# Mutating a nanobody against a RimI-like acetylase

The target is a ribosomal protein S18 acetylase RimI-like enzyme from Alphaproteobacteria.

Target sequence: MPLAVRLLLEGEIETFRRIRLEALHREPASFASSAADWEAAPPDDWRRRLAIGPVAVAFRDEEPVGLMGLIPEGGRRMAHRGTLVMVYVRREERGAGLASRLLATVAAAGEALGIRQIELHASVENPTALGFYRREGFVEVGRMPAAFIHDGREIGEVVMVRQAP

Starting nanobody, numbered sequentially along the chain: QVQLQESGGGLVQAGGSLRLSCAASGSILSNTNYGWYRQAPGKQRELVAHSPVRRPSEYADSVKGRFTISRDNAKNTVYLQMNSLKPEDTAVYYCNAQIGGYGNDFIDYWGQGTQVTVSS

Every structure and every effect on binding described here is computed, not measured.

## 1. G101L and N104L

Predicted binding after G101L and N104L is much weaker. In the binder's CDR3 loop, the Gly101 backbone hydrogen-bonds to target His121, and Asn104 to the backbone of target Ser30, Met86 and Val87. Leucine's side chain cannot hydrogen-bond, but the variant cannot be placed reliably, so the cause is uncertain. The starting nanobody remains the working design.

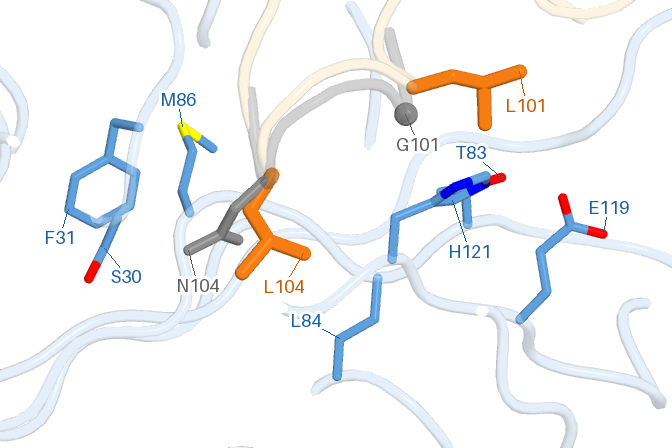
G101L and N104L, with old side chains gray, new ones orange, and target residues including Ser30, Met86 and His121 blue. Throughout, dashed lines are the polar contacts of just the one model drawn; the text counts only contacts that most of the models share.

## 2. N33T and Y34L

In the modelled complex, the variant with N33T and Y34L binds less favorably than the working design. In CDR1, Asn33 rests against target Ile52 and bonds through its backbone to target Arg48, which Tyr34 only grazes. No dependable structure shows which mutation matters, and both are dropped.

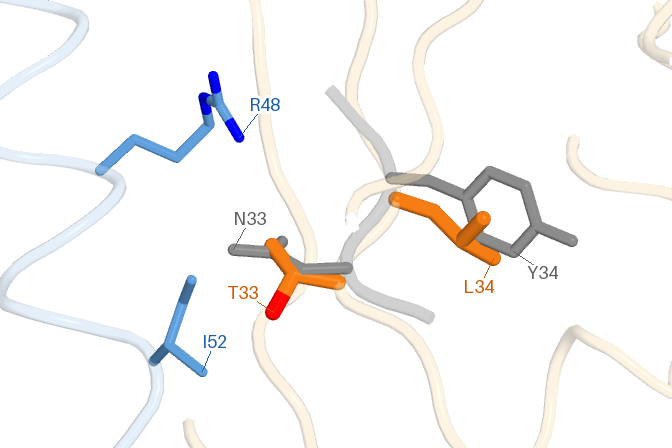
N33T and Y34L beside target Arg48 and Ile52.

## 3. G100A

G100A is predicted to improve binding. Gly100 in CDR3 hardly reaches target Ile71, whereas alanine packs against it. The added methyl group plausibly fills a small gap beside this hydrophobic side chain. G100A joins the working design.

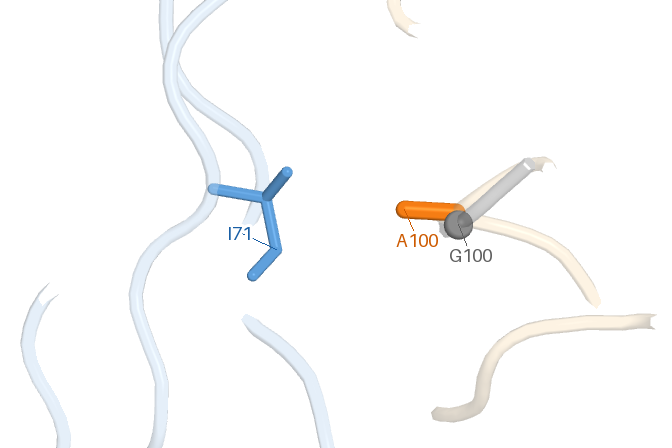
G100A beside target Ile71.

## 4. N104S

With N104S, computed binding drops. Serine keeps the backbone pairing with target Met86, but loses asparagine's packing against target Phe31, Met86 and Val87 and its side-chain hydrogen bonds. Binder Asp105 also loses a bond to target Ala32. These losses seem to go uncompensated in this design, and Asn104 stays.

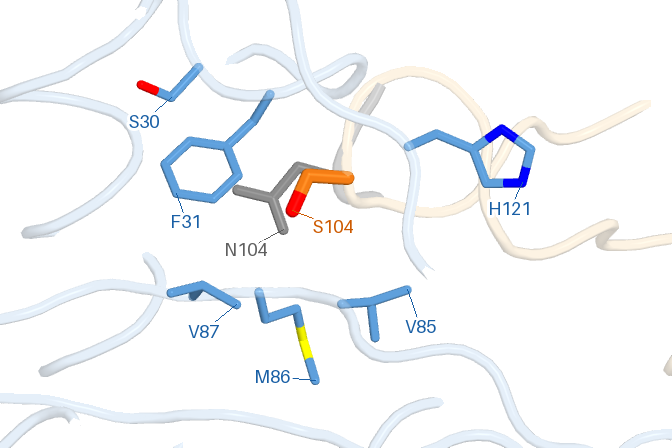
N104S among target Phe31, Met86 and Val87.

## 5. V53Y

Taken on its own, V53Y appears to disfavor binding in the model. Val53 in CDR2 skims target Pro72, Glu73 and Gly74, while tyrosine settles against Pro72. Binder Arg54 and Arg55 gain contacts, including a salt bridge from Arg55 to target Glu10, but they and binder Asp105 lose hydrogen bonds to the target backbone. Accommodating the ring may cost more than it returns, and valine stays.

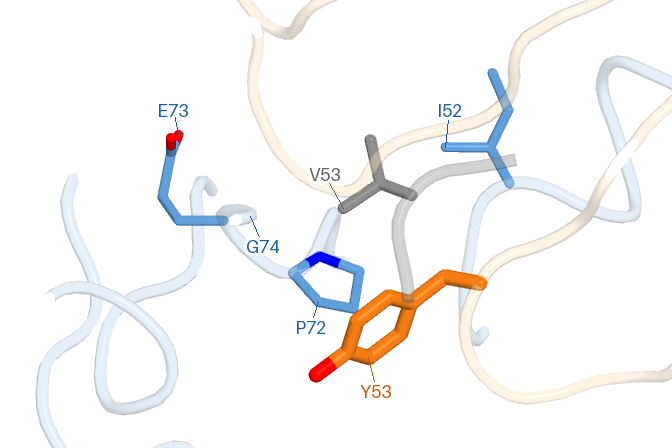
V53Y beside target Pro72, Glu73 and Gly74.

## 6. I107E

Binding after I107E is predicted to be much weaker. Ile107 in CDR3 only brushes target Ala32, and the variant has no trustworthy placement, so the contacts do not explain the loss. The mutation is discarded.

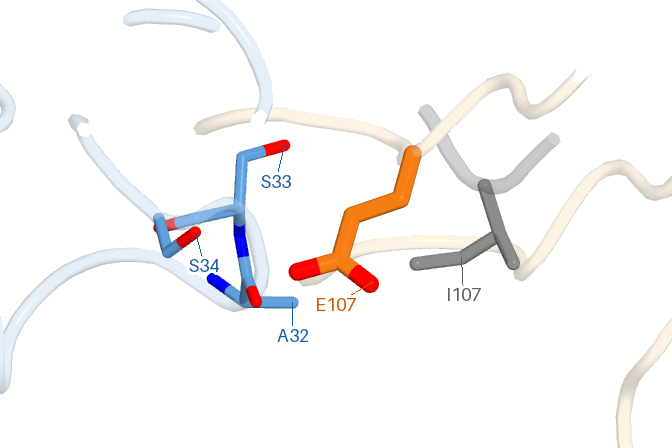
I107E near target Ala32, Ser33 and Ser34.

## 7. A100P and N104Y

The variant with A100P and N104Y is modelled to bind far less favorably than the working design. Beforehand, Ala100 touches target Ile71 and Asn104 bonds to the backbone of target Met86 and Val87; afterwards, the binding geometry is uncertain. Proline may distort the loop, or tyrosine may fit poorly. Neither is kept.

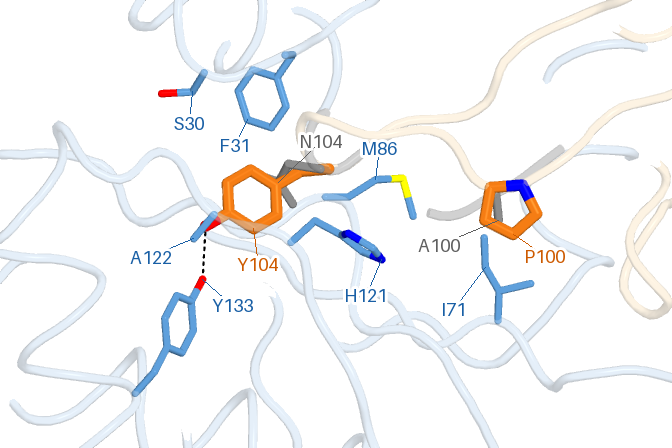
A100P and N104Y with target Phe31, Ile71, Met86 and Tyr133.

## 8. Y34F and F106I

Y34F with F106I is expected to make little difference to binding. Binder residue 34 still only grazes target Arg48. In CDR3, Ile106 gives up phenylalanine's contacts with target Trp38 and Ile71, keeps Ile52, Val85 and Met86, and bonds through its backbone to Arg49. This hydrophobic patch apparently does not require a ring. The working design is unchanged.

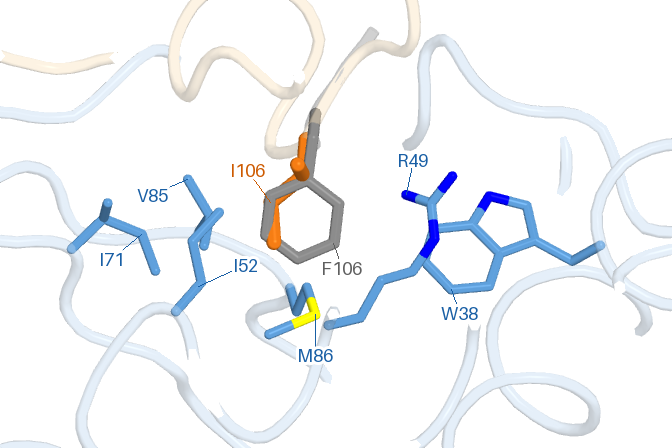
F106I among target Trp38, Ile52, Ile71 and Val85.

## 9. D105Q

Given D105Q, predicted binding drops sharply. Asp105 in CDR3 forms a salt bridge with target Arg20 and hydrogen bonds with target Ala32 and Ser33. Glutamine is longer and uncharged, so it probably cannot reproduce this network, although no reliable structure confirms that. Asp105 stays.

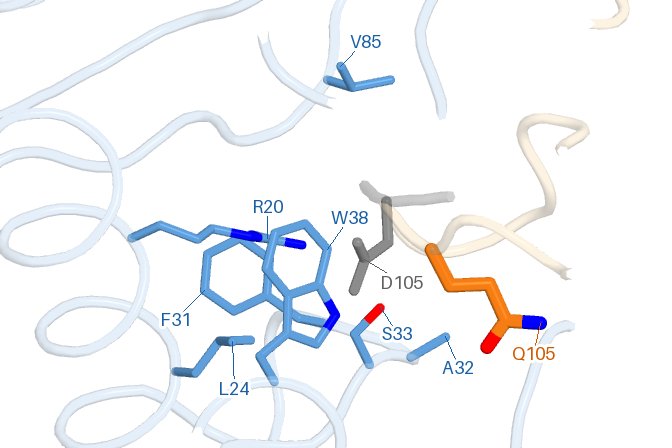
D105Q with target Arg20, Ala32 and Ser33.

## 10. G103L and F106I

Taken together, G103L and F106I appear to favor binding in the model. Leu103 in CDR3 keeps glycine's backbone pairing with target Ala32, loses its bond to Glu157, and now lies against target Ser30, Phe31, Ala32, Ala122, Ser123 and Phe148. Ile106 holds target Ile52, Ile71 and Val85 but releases Trp38 and Met86, while binder Asn104 gains a backbone pairing with target His121.

Since F106I was part of a neutral pair earlier, filling the space at 103 is a plausible explanation, though it is not tested alone. Both mutations are carried forward.

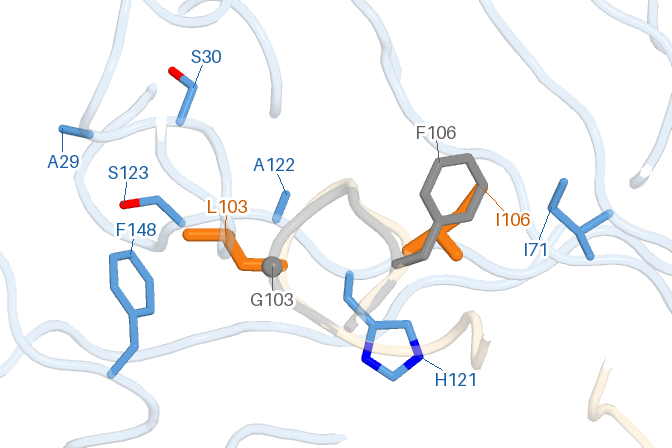
G103L and F106I with target Ser30, Ile71, Ala122 and Phe148.

## 11. Q98L

Predicted binding after Q98L is stronger. Gln98 in CDR3 contacts target Arg48 and Ile52, and leucine adds Arg49. Arginine has a hydrocarbon stem beneath its charged tip, so these residues may offer leucine a largely nonpolar surface. Q98L enters the working design.

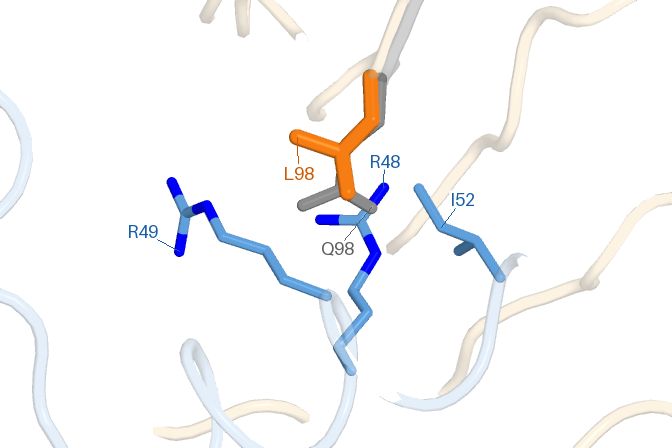
Q98L against target Arg48, Arg49 and Ile52.

## 12. L29R and V53I

In the computed complex, the variant with L29R and V53I binds more favorably than the working design. Leu29 in CDR1 has no lasting target contact, and arginine only just reaches target Glu119 and His121. Ile53 extends valine's packing from target Gly74 to Glu73, and binder Ser30 gains a hydrogen bond to the Gly74 backbone. Closer packing or attraction to Glu119 could contribute. Both mutations are kept.

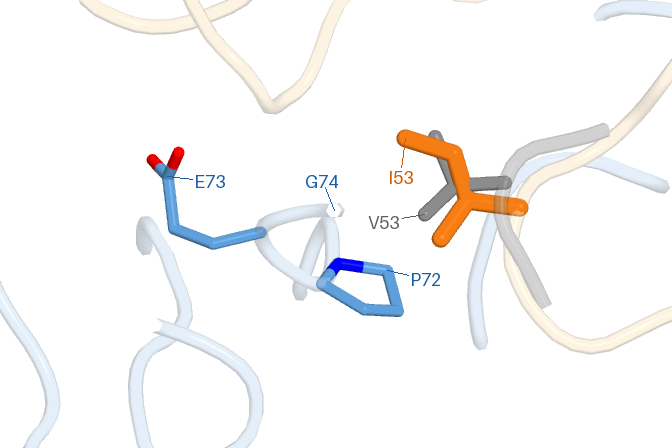
V53I beside target Pro72, Glu73 and Gly74.

## 13. P52I

P52I makes no appreciable difference to predicted binding. In CDR2, isoleucine leans on target Ala51, which proline scarcely touches, but binder Arg55 loses its own packing there. The changes may roughly cancel, even with a salt bridge gained between binder Arg45 and target Asp45. Pro52 stays.

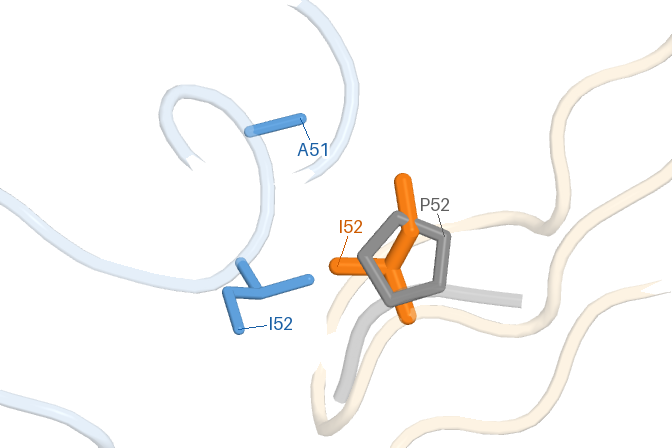
P52I beside target Ala51 and Ile52.

## 14. N104F and I106L

With N104F and I106L, modelled binding falls. Phe104 keeps the backbone pairings and reaches target Leu84, Leu120, Ala122 and Tyr133, but lacks asparagine's side-chain hydrogen bonds. Leu106 loses target Val85 while gaining a backbone bond to Ser33. The new hydrophobic contacts evidently do not offset the pair's costs, and both mutations are dropped.

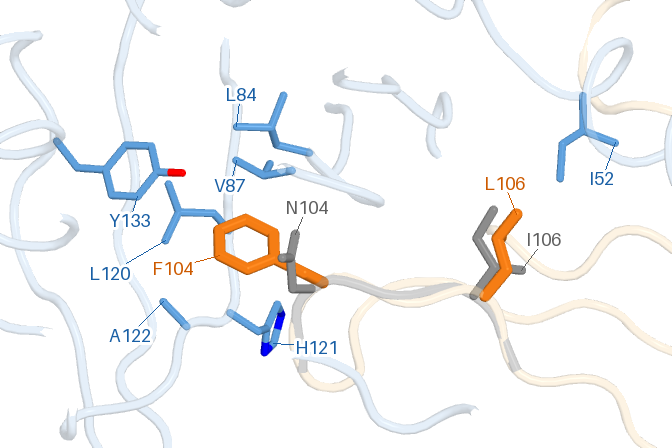
N104F and I106L with target Ile52, Leu84, Leu120 and Tyr133.

## 15. L98K and I107Q

As a pair, L98K and I107Q are predicted to disfavor binding strongly. Lys98 retains leucine's packing and forms a salt bridge with target Asp45, but brings a positive charge close to target Arg48 and Arg49. Gln107 largely loses isoleucine's contact with target Ala32 and Ser33. Repulsion and looser packing may both matter. Neither mutation is kept.

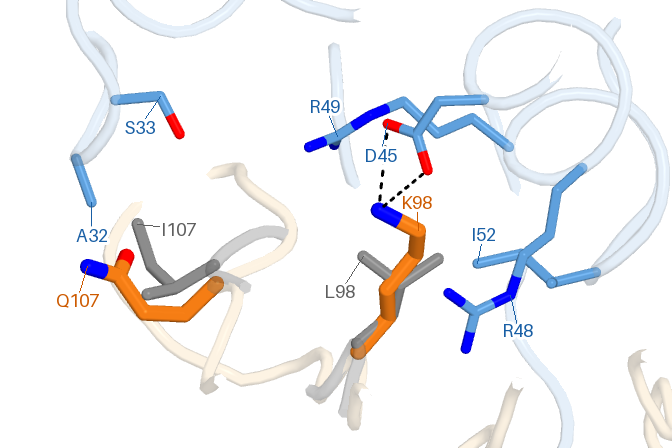
L98K and I107Q with target Ala32, Ser33, Asp45, Arg48 and Arg49.

## 16. R55K and I107L

Computed binding after R55K and I107L is about the same. Lys55 in CDR2 loses arginine's packing but keeps the hydrogen bond to the target Ala51 backbone. Leu107 covers target Ala32 and Ser33 as isoleucine does. Conserving charge at one site and hydrophobicity at the other seems sufficient. The working design is unchanged.

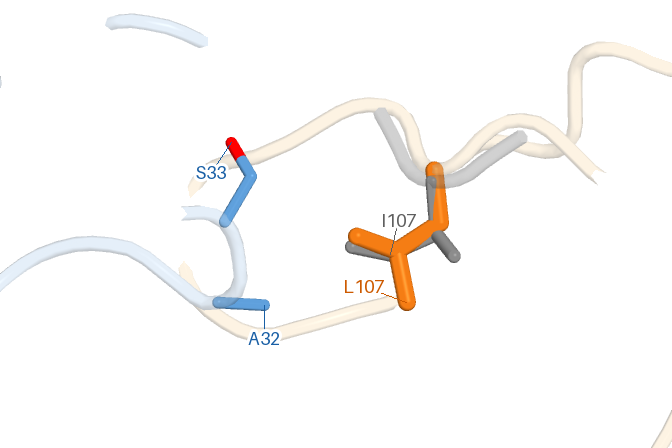
I107L against target Ala32 and Ser33.

## 17. R55K and N104S

The variant with R55K and N104S is modelled to bind about as favorably as the working design. Lys55 again bonds to target Ala51. Ser104 loses asparagine's side-chain contacts, yet keeps the backbone pairings with target Met86 and His121 and adds a bond to the His121 backbone. Those His121 bonds, absent in variant 4, may explain why serine is tolerated here, though R55K complicates the comparison. Neither mutation is adopted.

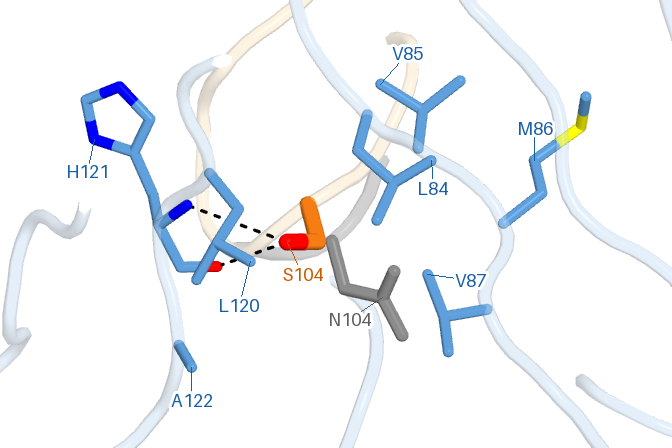
N104S among target Met86, Val87 and His121.

## 18. L103Q

L103Q is expected to leave binding essentially unchanged. Glutamine loses leucine's packing against target Ser30, Phe31 and Ala32, but still meets Ala122, Ser123 and Phe148 and keeps the backbone pairing with Ala32. Occupying this space may matter more than being strictly nonpolar. Leu103 stays.

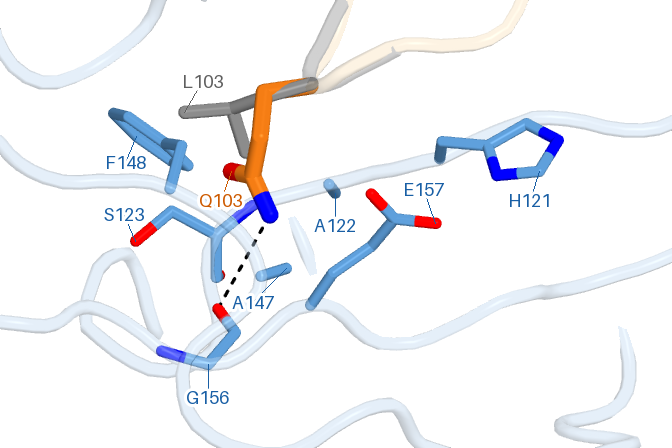
L103Q with target Ala122, Ser123 and Phe148.

## What this target wants from a binder

The best design is variant 12, carrying L29R, V53I, Q98L, G100A, G103L and F106I. It is predicted to bind far better than the starting nanobody, with a confidently modelled interface.

Final sequence: QVQLQESGGGLVQAGGSLRLSCAASGSIRSNTNYGWYRQAPGKQRELVAHSPIRRPSEYADSVKGRFTISRDNAKNTVYLQMNSLKPEDTAVYYCNALIAGYLNDIIDYWGQGTQVTVSS

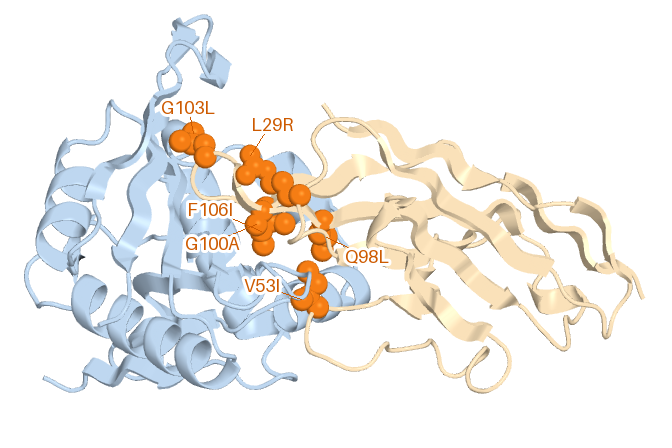
The final complex, with the target pale blue, the binder pale orange, and side chains that differ from the start as orange spheres.

The predictions favor a CDR3 with polar anchors surrounded by close packing. Binder Asp105 pairs with target Arg20, and Asn104 bonds to the target backbone, with serine tolerated there in only one setting. Around them, the models favor leucine at 98, alanine at 100, a space-filling leucine or glutamine at 103, isoleucine or phenylalanine at 106, and isoleucine or leucine at 107.

Elsewhere, Arg29 and Ile53 are favored as a pair, and position 55 accepts arginine or lysine. Binder Ser30, Asn31 and Arg54 hold the target around Glu73, while binder Tyr37, Asn96 and Asp108 engage the helix bearing Arg48 and Arg49; their alternatives are untested.

The predictions argue against glutamine at 105, glutamate at 107 and tyrosine at 53. With less certainty, because the mutations come in pairs, they also discourage a positive charge at 98 and leucine or aromatic side chains at 104.